# Mutating a nanobody against a plant C2 domain protein

The target was a C2 domain-containing protein from flowering plants (Mesangiospermae): MKTLSRSIEITIISAEDLRIHGRPIKNNAFVAVQTASDATRSTSVDTTGGNYPSWNEMLELPLPREAQFVRVEVQCRTSSGTKAVAGAHVPVSDFAGGWIPDGYLTFLSYRLRKLNGERNGIINLSIRVKGKGDVASSMDGTYFSSSSSSSCGGGGGGGGVAIGVPVMWGKESRIN

The starting binder was a nanobody of 112 residues: EVQLVESGGGLVQAGGSLRLSCVASGITLEDDWLAWYRQPPGNERDWVATIVLIFTYYADSVKGRFTVSRDNAKNTLYLQMNSLEPEDTATYYCWDADADIWGQGTLVTVSS

Residues are numbered sequentially along each chain, not by an antibody scheme. All structures and binding outcomes here were computed, and none was measured.

The site had a strand face and a loop region. On the strands, the binder's CDR2 residues Leu53, Ile54 and Phe55 gathered around target Phe69 and His89, while binder Tyr57 hydrogen-bonded to target Arg71 and leaned on Leu115. Along the target stretch from Arg113 to Gly117 lay binder Trp33, Trp47 and Trp95. Binder Thr50 and Tyr37 hydrogen-bonded to the loop backbone at Leu115 and Asn116, respectively, and binder Asp98 formed a salt bridge with target Arg113.

## 1. V52L

The V52L variant was predicted to bind more weakly than the starting design, which remained the running best. In CDR2, Val52 had only grazed target His89, whereas the longer leucine rested against it. Binder Tyr37 also gained contact with target Asn116. These added contacts did not explain the decline.

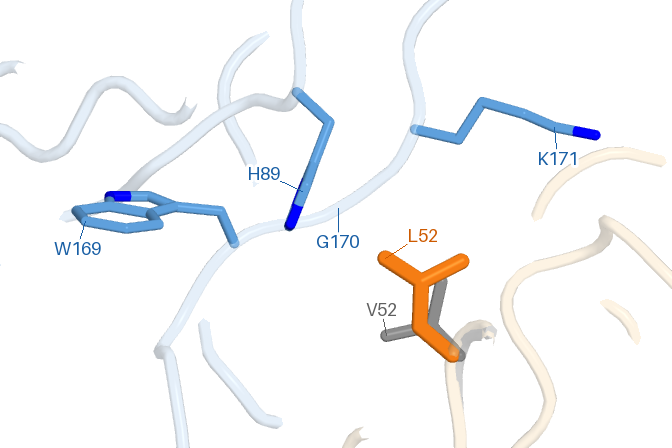
V52L near target His89, Trp169 and Lys171, with the old side chain gray, the new one orange and target residues blue. Only one of the repeated predictions is pictured each time, with dashes for its possible hydrogen bonds; the text counts only contacts that most of the models share.

## 2. W33Q/I54L

When the binder carried W33Q/I54L, its predicted affinity fell sharply. Trp33 in CDR1 had covered target Arg113, Lys114, Leu115 and Gly117, and binder Ile54 had touched target Phe69. The variant could not be placed reliably. Losing the broad indole ring was a plausible cause, but neither mutation was tested alone.

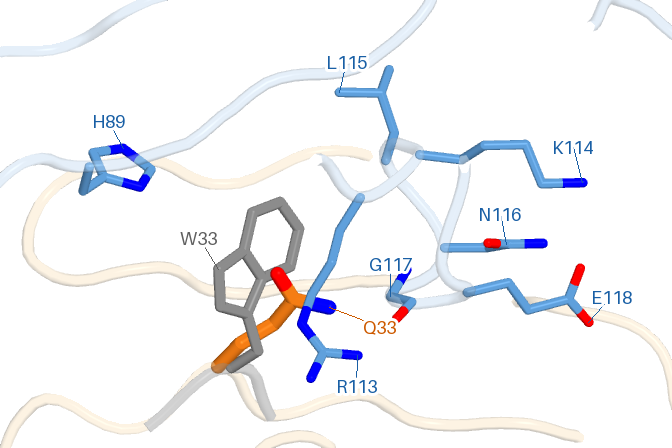
W33Q laid onto the earlier pose, near target His89 and Arg113 through Glu118.

## 3. D98E

Under D98E, modelled binding was essentially unaffected, and the mutation was not kept. The CDR3 salt bridge to target Arg113 gave way to a glancing contact, and the binder shifted. Its Trp95 reached target Glu118, while its Trp33 left target Lys114 and its Leu53 left target His89. The gain may have offset the losses, or the salt bridge may have contributed little.

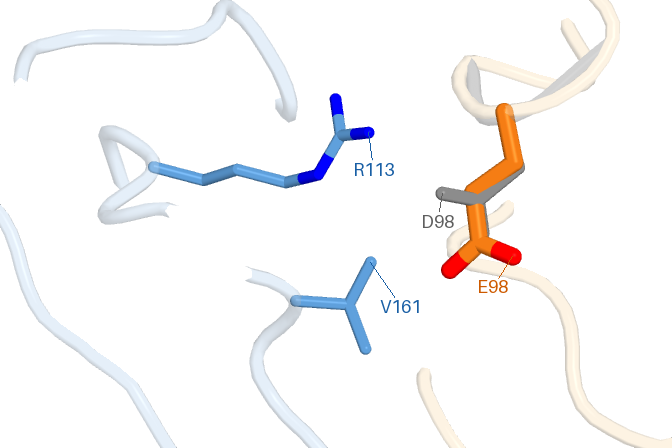
D98E in the variant's pose, with target Arg113 and Val161.

## 4. Y57S

With Y57S installed, the nanobody was predicted to be a far inferior binder. Tyr57 had linked target Arg71 on the strands with Leu115 in the loop, and no dependable pose emerged without it. Serine retained a hydroxyl but probably lacked the reach and surface to span that gap.

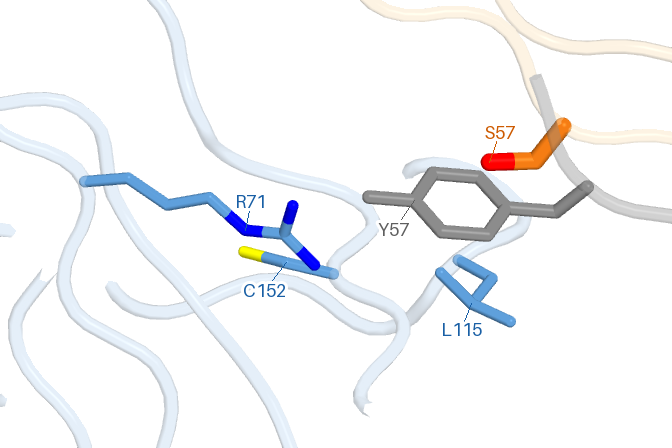
Y57S with target Arg71, Leu115 and Cys152.

## 5. Y57R

The Y57R variant was expected to associate with the target far less readily than the running best, and its placement was uncertain. Arginine offered length, but no aromatic ring to lay against target Leu115. Its positive charge may also have been unwelcome beside target Arg71.

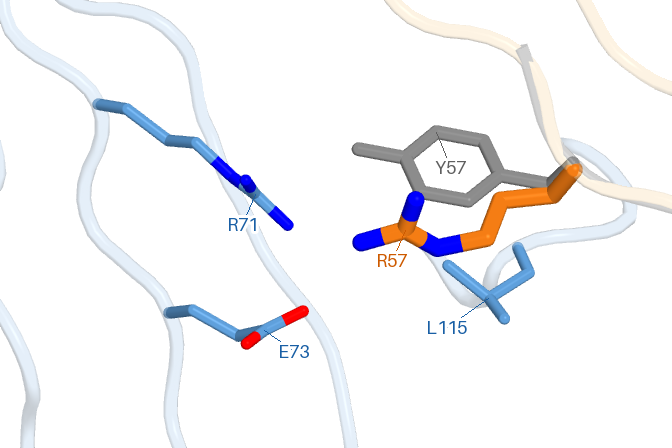
Y57R laid onto the earlier pose, near target Arg71, Glu73 and Leu115.

## 6. V52H/F55W

The V52H/F55W variant was predicted to bind more strongly and became the running best. Where valine had scarcely reached target His89, binder His52 lay against it and formed a hydrogen bond. Binder Trp55 kept the contacts with target Phe69 and His89 and added Arg71. Elsewhere, binder Tyr57 and Tyr37 gained hydrogen bonds to target His89 and Asn116, respectively, and binder Trp95 met target Glu118.

Unlike the leucine tried earlier, histidine offered target His89 a polar partner, which may have mattered. This variant alone could not apportion credit between its mutations.

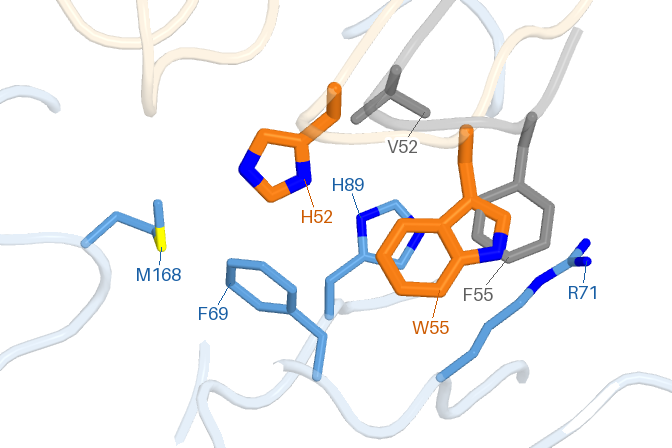
V52H/F55W with target Phe69, Arg71 and His89.

## 7. D32W/D98P

Once the binder carried D32W/D98P, its computed affinity dropped steeply. In the running best, Asp32 in CDR1 and Asp98 in CDR3 had formed salt bridges with target Lys171 and Arg113, respectively. The new tryptophan lay against target Trp169 instead, and the proline only brushed target Arg113, Trp169 and Asn176. Binder Tyr57 also lost its hydrogen bond to target His89. Lost charge pairing or a constrained CDR3 backbone could have been responsible.

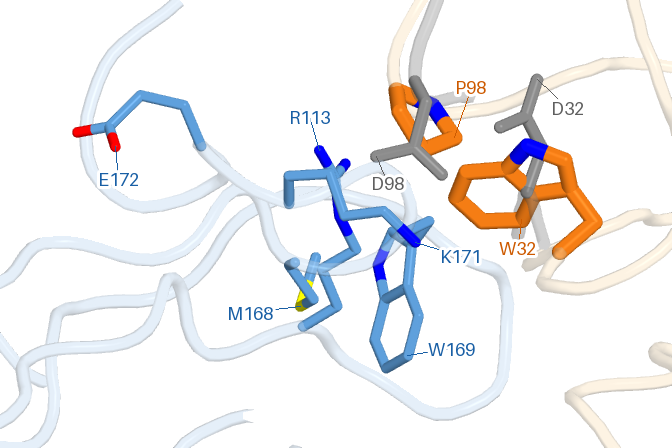
D32W/D98P with target Arg113, Trp169 and Lys171.

## 8. L53F

Under L53F, predicted binding was better, and the mutation joined V52H/F55W in the running best. Phe53 in CDR2 preserved leucine's contacts with target Phe69 and His89 and extended to Pro91. A larger, flat side chain seemed to suit this patch of rings, even though binder Tyr37 gave up its recently gained hydrogen bond to target Asn116.

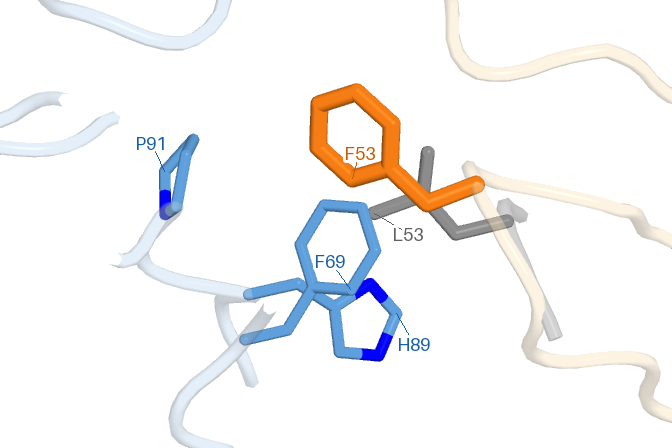
L53F with target Phe69, His89 and Pro91.

## 9. A99I

With A99I installed, the nanobody was modelled as a roughly equivalent binder, so the running best stood. Neither alanine nor isoleucine at this CDR3 position made lasting contact with the target, which presumably left the extra hydrophobic surface without a partner.

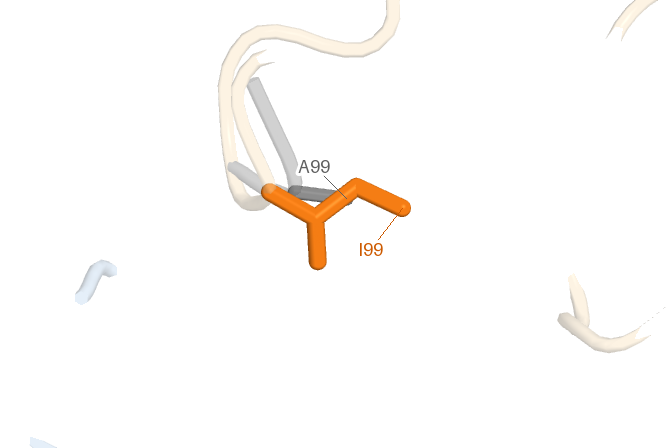
A99I, with no target residue close enough to be drawn.

## 10. W55F

The W55F variant was predicted to associate far more readily than the running best, and replaced it. The restored phenylalanine touched the same target residues as tryptophan, namely Phe69, Arg71 and His89, so the contacts did not explain the gain. The smaller ring may have fitted more comfortably beside binder His52 and Phe53. The result also suggested that V52H had driven the improvement in variant 6, although position 53 had changed since then.

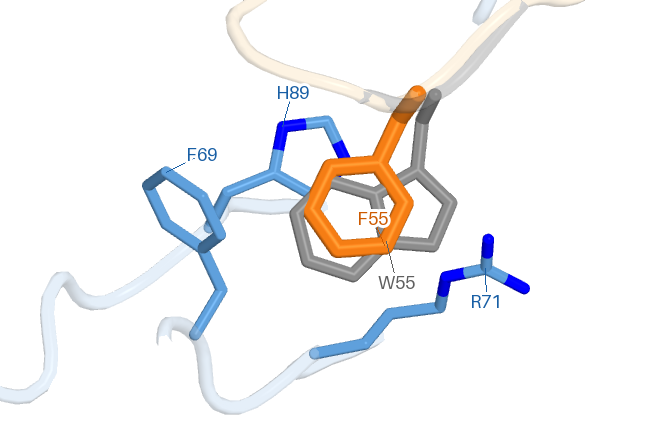
W55F with target Phe69, Arg71 and His89.

## 11. Y57P

The Y57P variant was computed to bind far more weakly than the running best. By this stage, binder Tyr57 hydrogen-bonded to target His89 and nestled against both His89 and Leu115. With proline, no trustworthy pose was found. It lacked the hydroxyl and the aromatic ring, and may also have distorted the backbone.

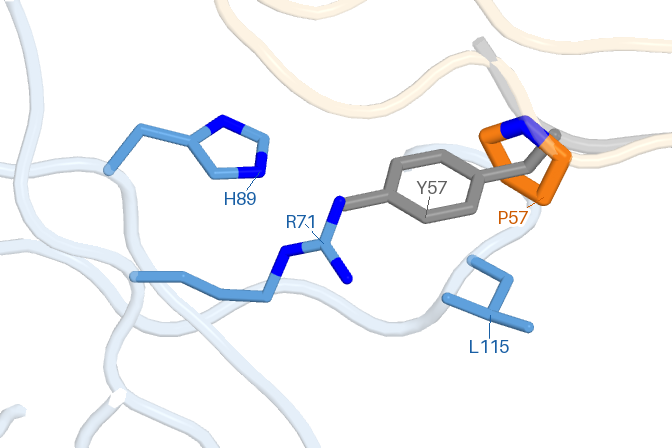
Y57P laid onto the earlier pose, near target Arg71, His89 and Leu115.

## 12. Y57N

When the binder carried Y57N, its predicted affinity fell. Asn57 still touched target Leu115 but lost both the hydrogen bond and the packing with target His89. Although capable of hydrogen bonding, the amide was apparently too short to do tyrosine's job.

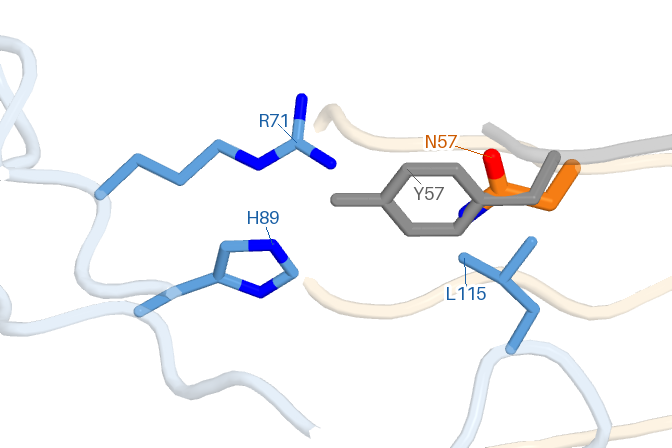
Y57N with target Arg71, His89 and Leu115.

## 13. F55M/Y57L

Under F55M/Y57L, modelled binding was much worse, with no reliable pose. The binder's aromatic rings had together covered target Phe69, Arg71, His89 and Leu115. Hydrophobic character alone appeared insufficient to replace them, though the cost of each mutation could not be separated.

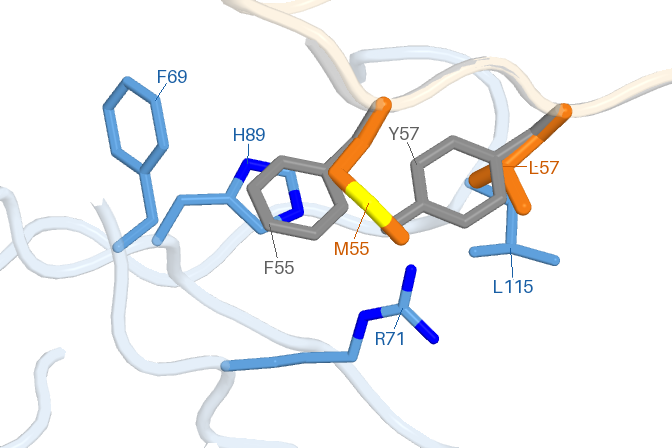
F55M/Y57L laid onto the earlier pose, near target Phe69, Arg71, His89 and Leu115.

## 14. A97W

With A97W installed, the nanobody was predicted to be an inferior binder. Ala97 in CDR3 had sat against target Gly117. Tryptophan spread across target Asn116, Gly117 and Glu118 and hydrogen-bonded to the Asn116 backbone, but the binder moved.

Binder Thr50 gained packing and a backbone hydrogen bond at target Asn116, and binder Trp33 reached target Gly117. In exchange, binder Tyr37 lost its bond to the Asn116 backbone, Phe53 left target His89, and Trp95 left target Gly117. The new contacts seemed to be worth less than those they displaced.

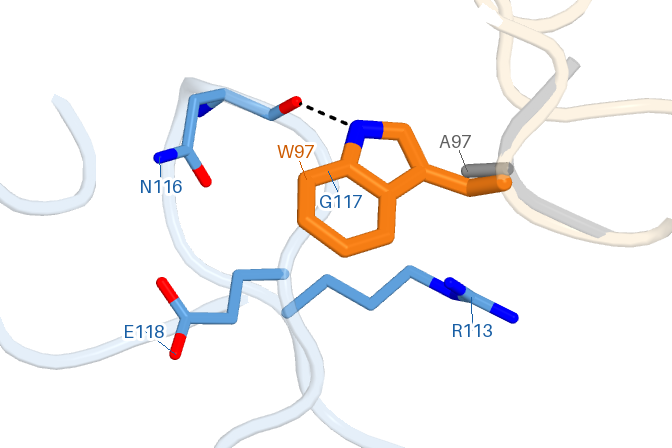
A97W in the variant's pose, with target Arg113, Asn116, Gly117 and Glu118.

## 15. Y57W/W95T

The Y57W/W95T variant was expected to associate far less readily than the running best, and could not be positioned with confidence. One mutation removed the hydroxyl that had bonded to target His89, and the other removed the CDR3 ring that had covered target Gly117 and Glu118. Either or both could have caused the loss.

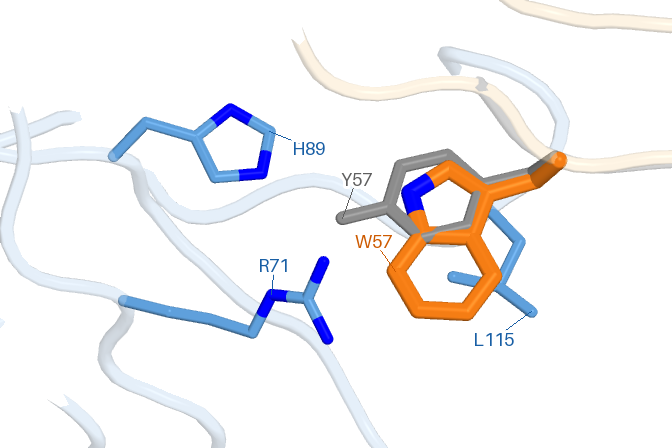
Y57W laid onto the earlier pose, near target Arg71, His89 and Leu115.

## 16. A97L

The A97L variant was predicted to bind more weakly than the running best. Leucine kept alanine's contact with target Gly117, but the binder shifted and its Trp95 lost touch with that glycine. As with tryptophan, added bulk at position 97 appeared to disturb a close fit against the loop.

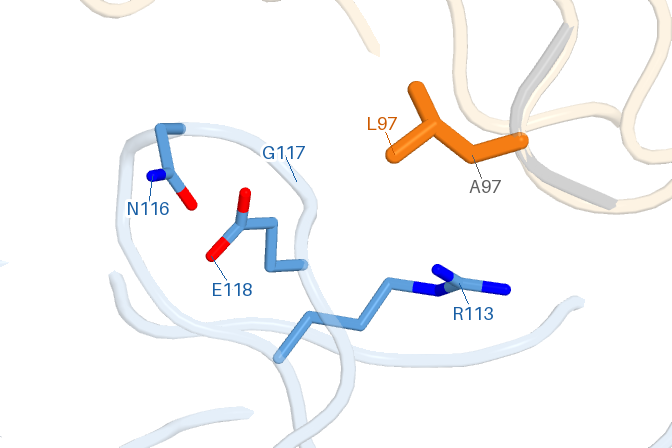
A97L in the variant's pose, with target Arg113, Asn116, Gly117 and Glu118.

## What the target wants from a binder

The best design overall was variant 10, which carried V52H/L53F and was predicted to bind far better than the start, with a confidently modelled interface: EVQLVESGGGLVQAGGSLRLSCVASGITLEDDWLAWYRQPPGNERDWVATIHFIFTYYADSVKGRFTVSRDNAKNTLYLQMNSLEPEDTATYYCWDADADIWGQGTLVTVSS

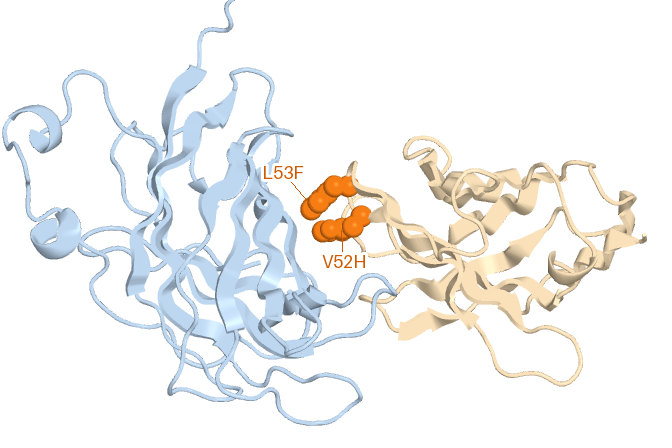
The final complex, with the target pale blue, the binder pale orange and the V52H/L53F side chains as orange spheres.

On the strands, the predictions favored a ring-rich CDR2 around target Phe69, Arg71, His89 and Pro91. That meant a hydrogen-bonding histidine at binder position 52, phenylalanine at 53, and phenylalanine in preference to tryptophan at 55, with hydrophobic Ile54 between them. They also favored binder Tyr57, whose ring and hydroxyl spanned target Leu115 and His89. Every variant that replaced it fared worse.

Along the loop region, the favored design kept broad aromatic surfaces at binder Trp33, Trp47 and Trp95, hydrogen bonds from binder Tyr37 and Thr50 to the target backbone, and a small Ala97. Of these, Tyr37, Trp47 and Thr50 were never varied, and Trp33 and Trp95 changed only alongside other mutations. Either acidic residue served at binder position 98, near target Arg113, and enlarging position 99 offered no benefit.

The predictions argued against leucine at binder position 52, bulk at 97, replacing Asp32 and Asp98 together with nonpolar residues, and trading the interface's aromatic rings for nonaromatic side chains.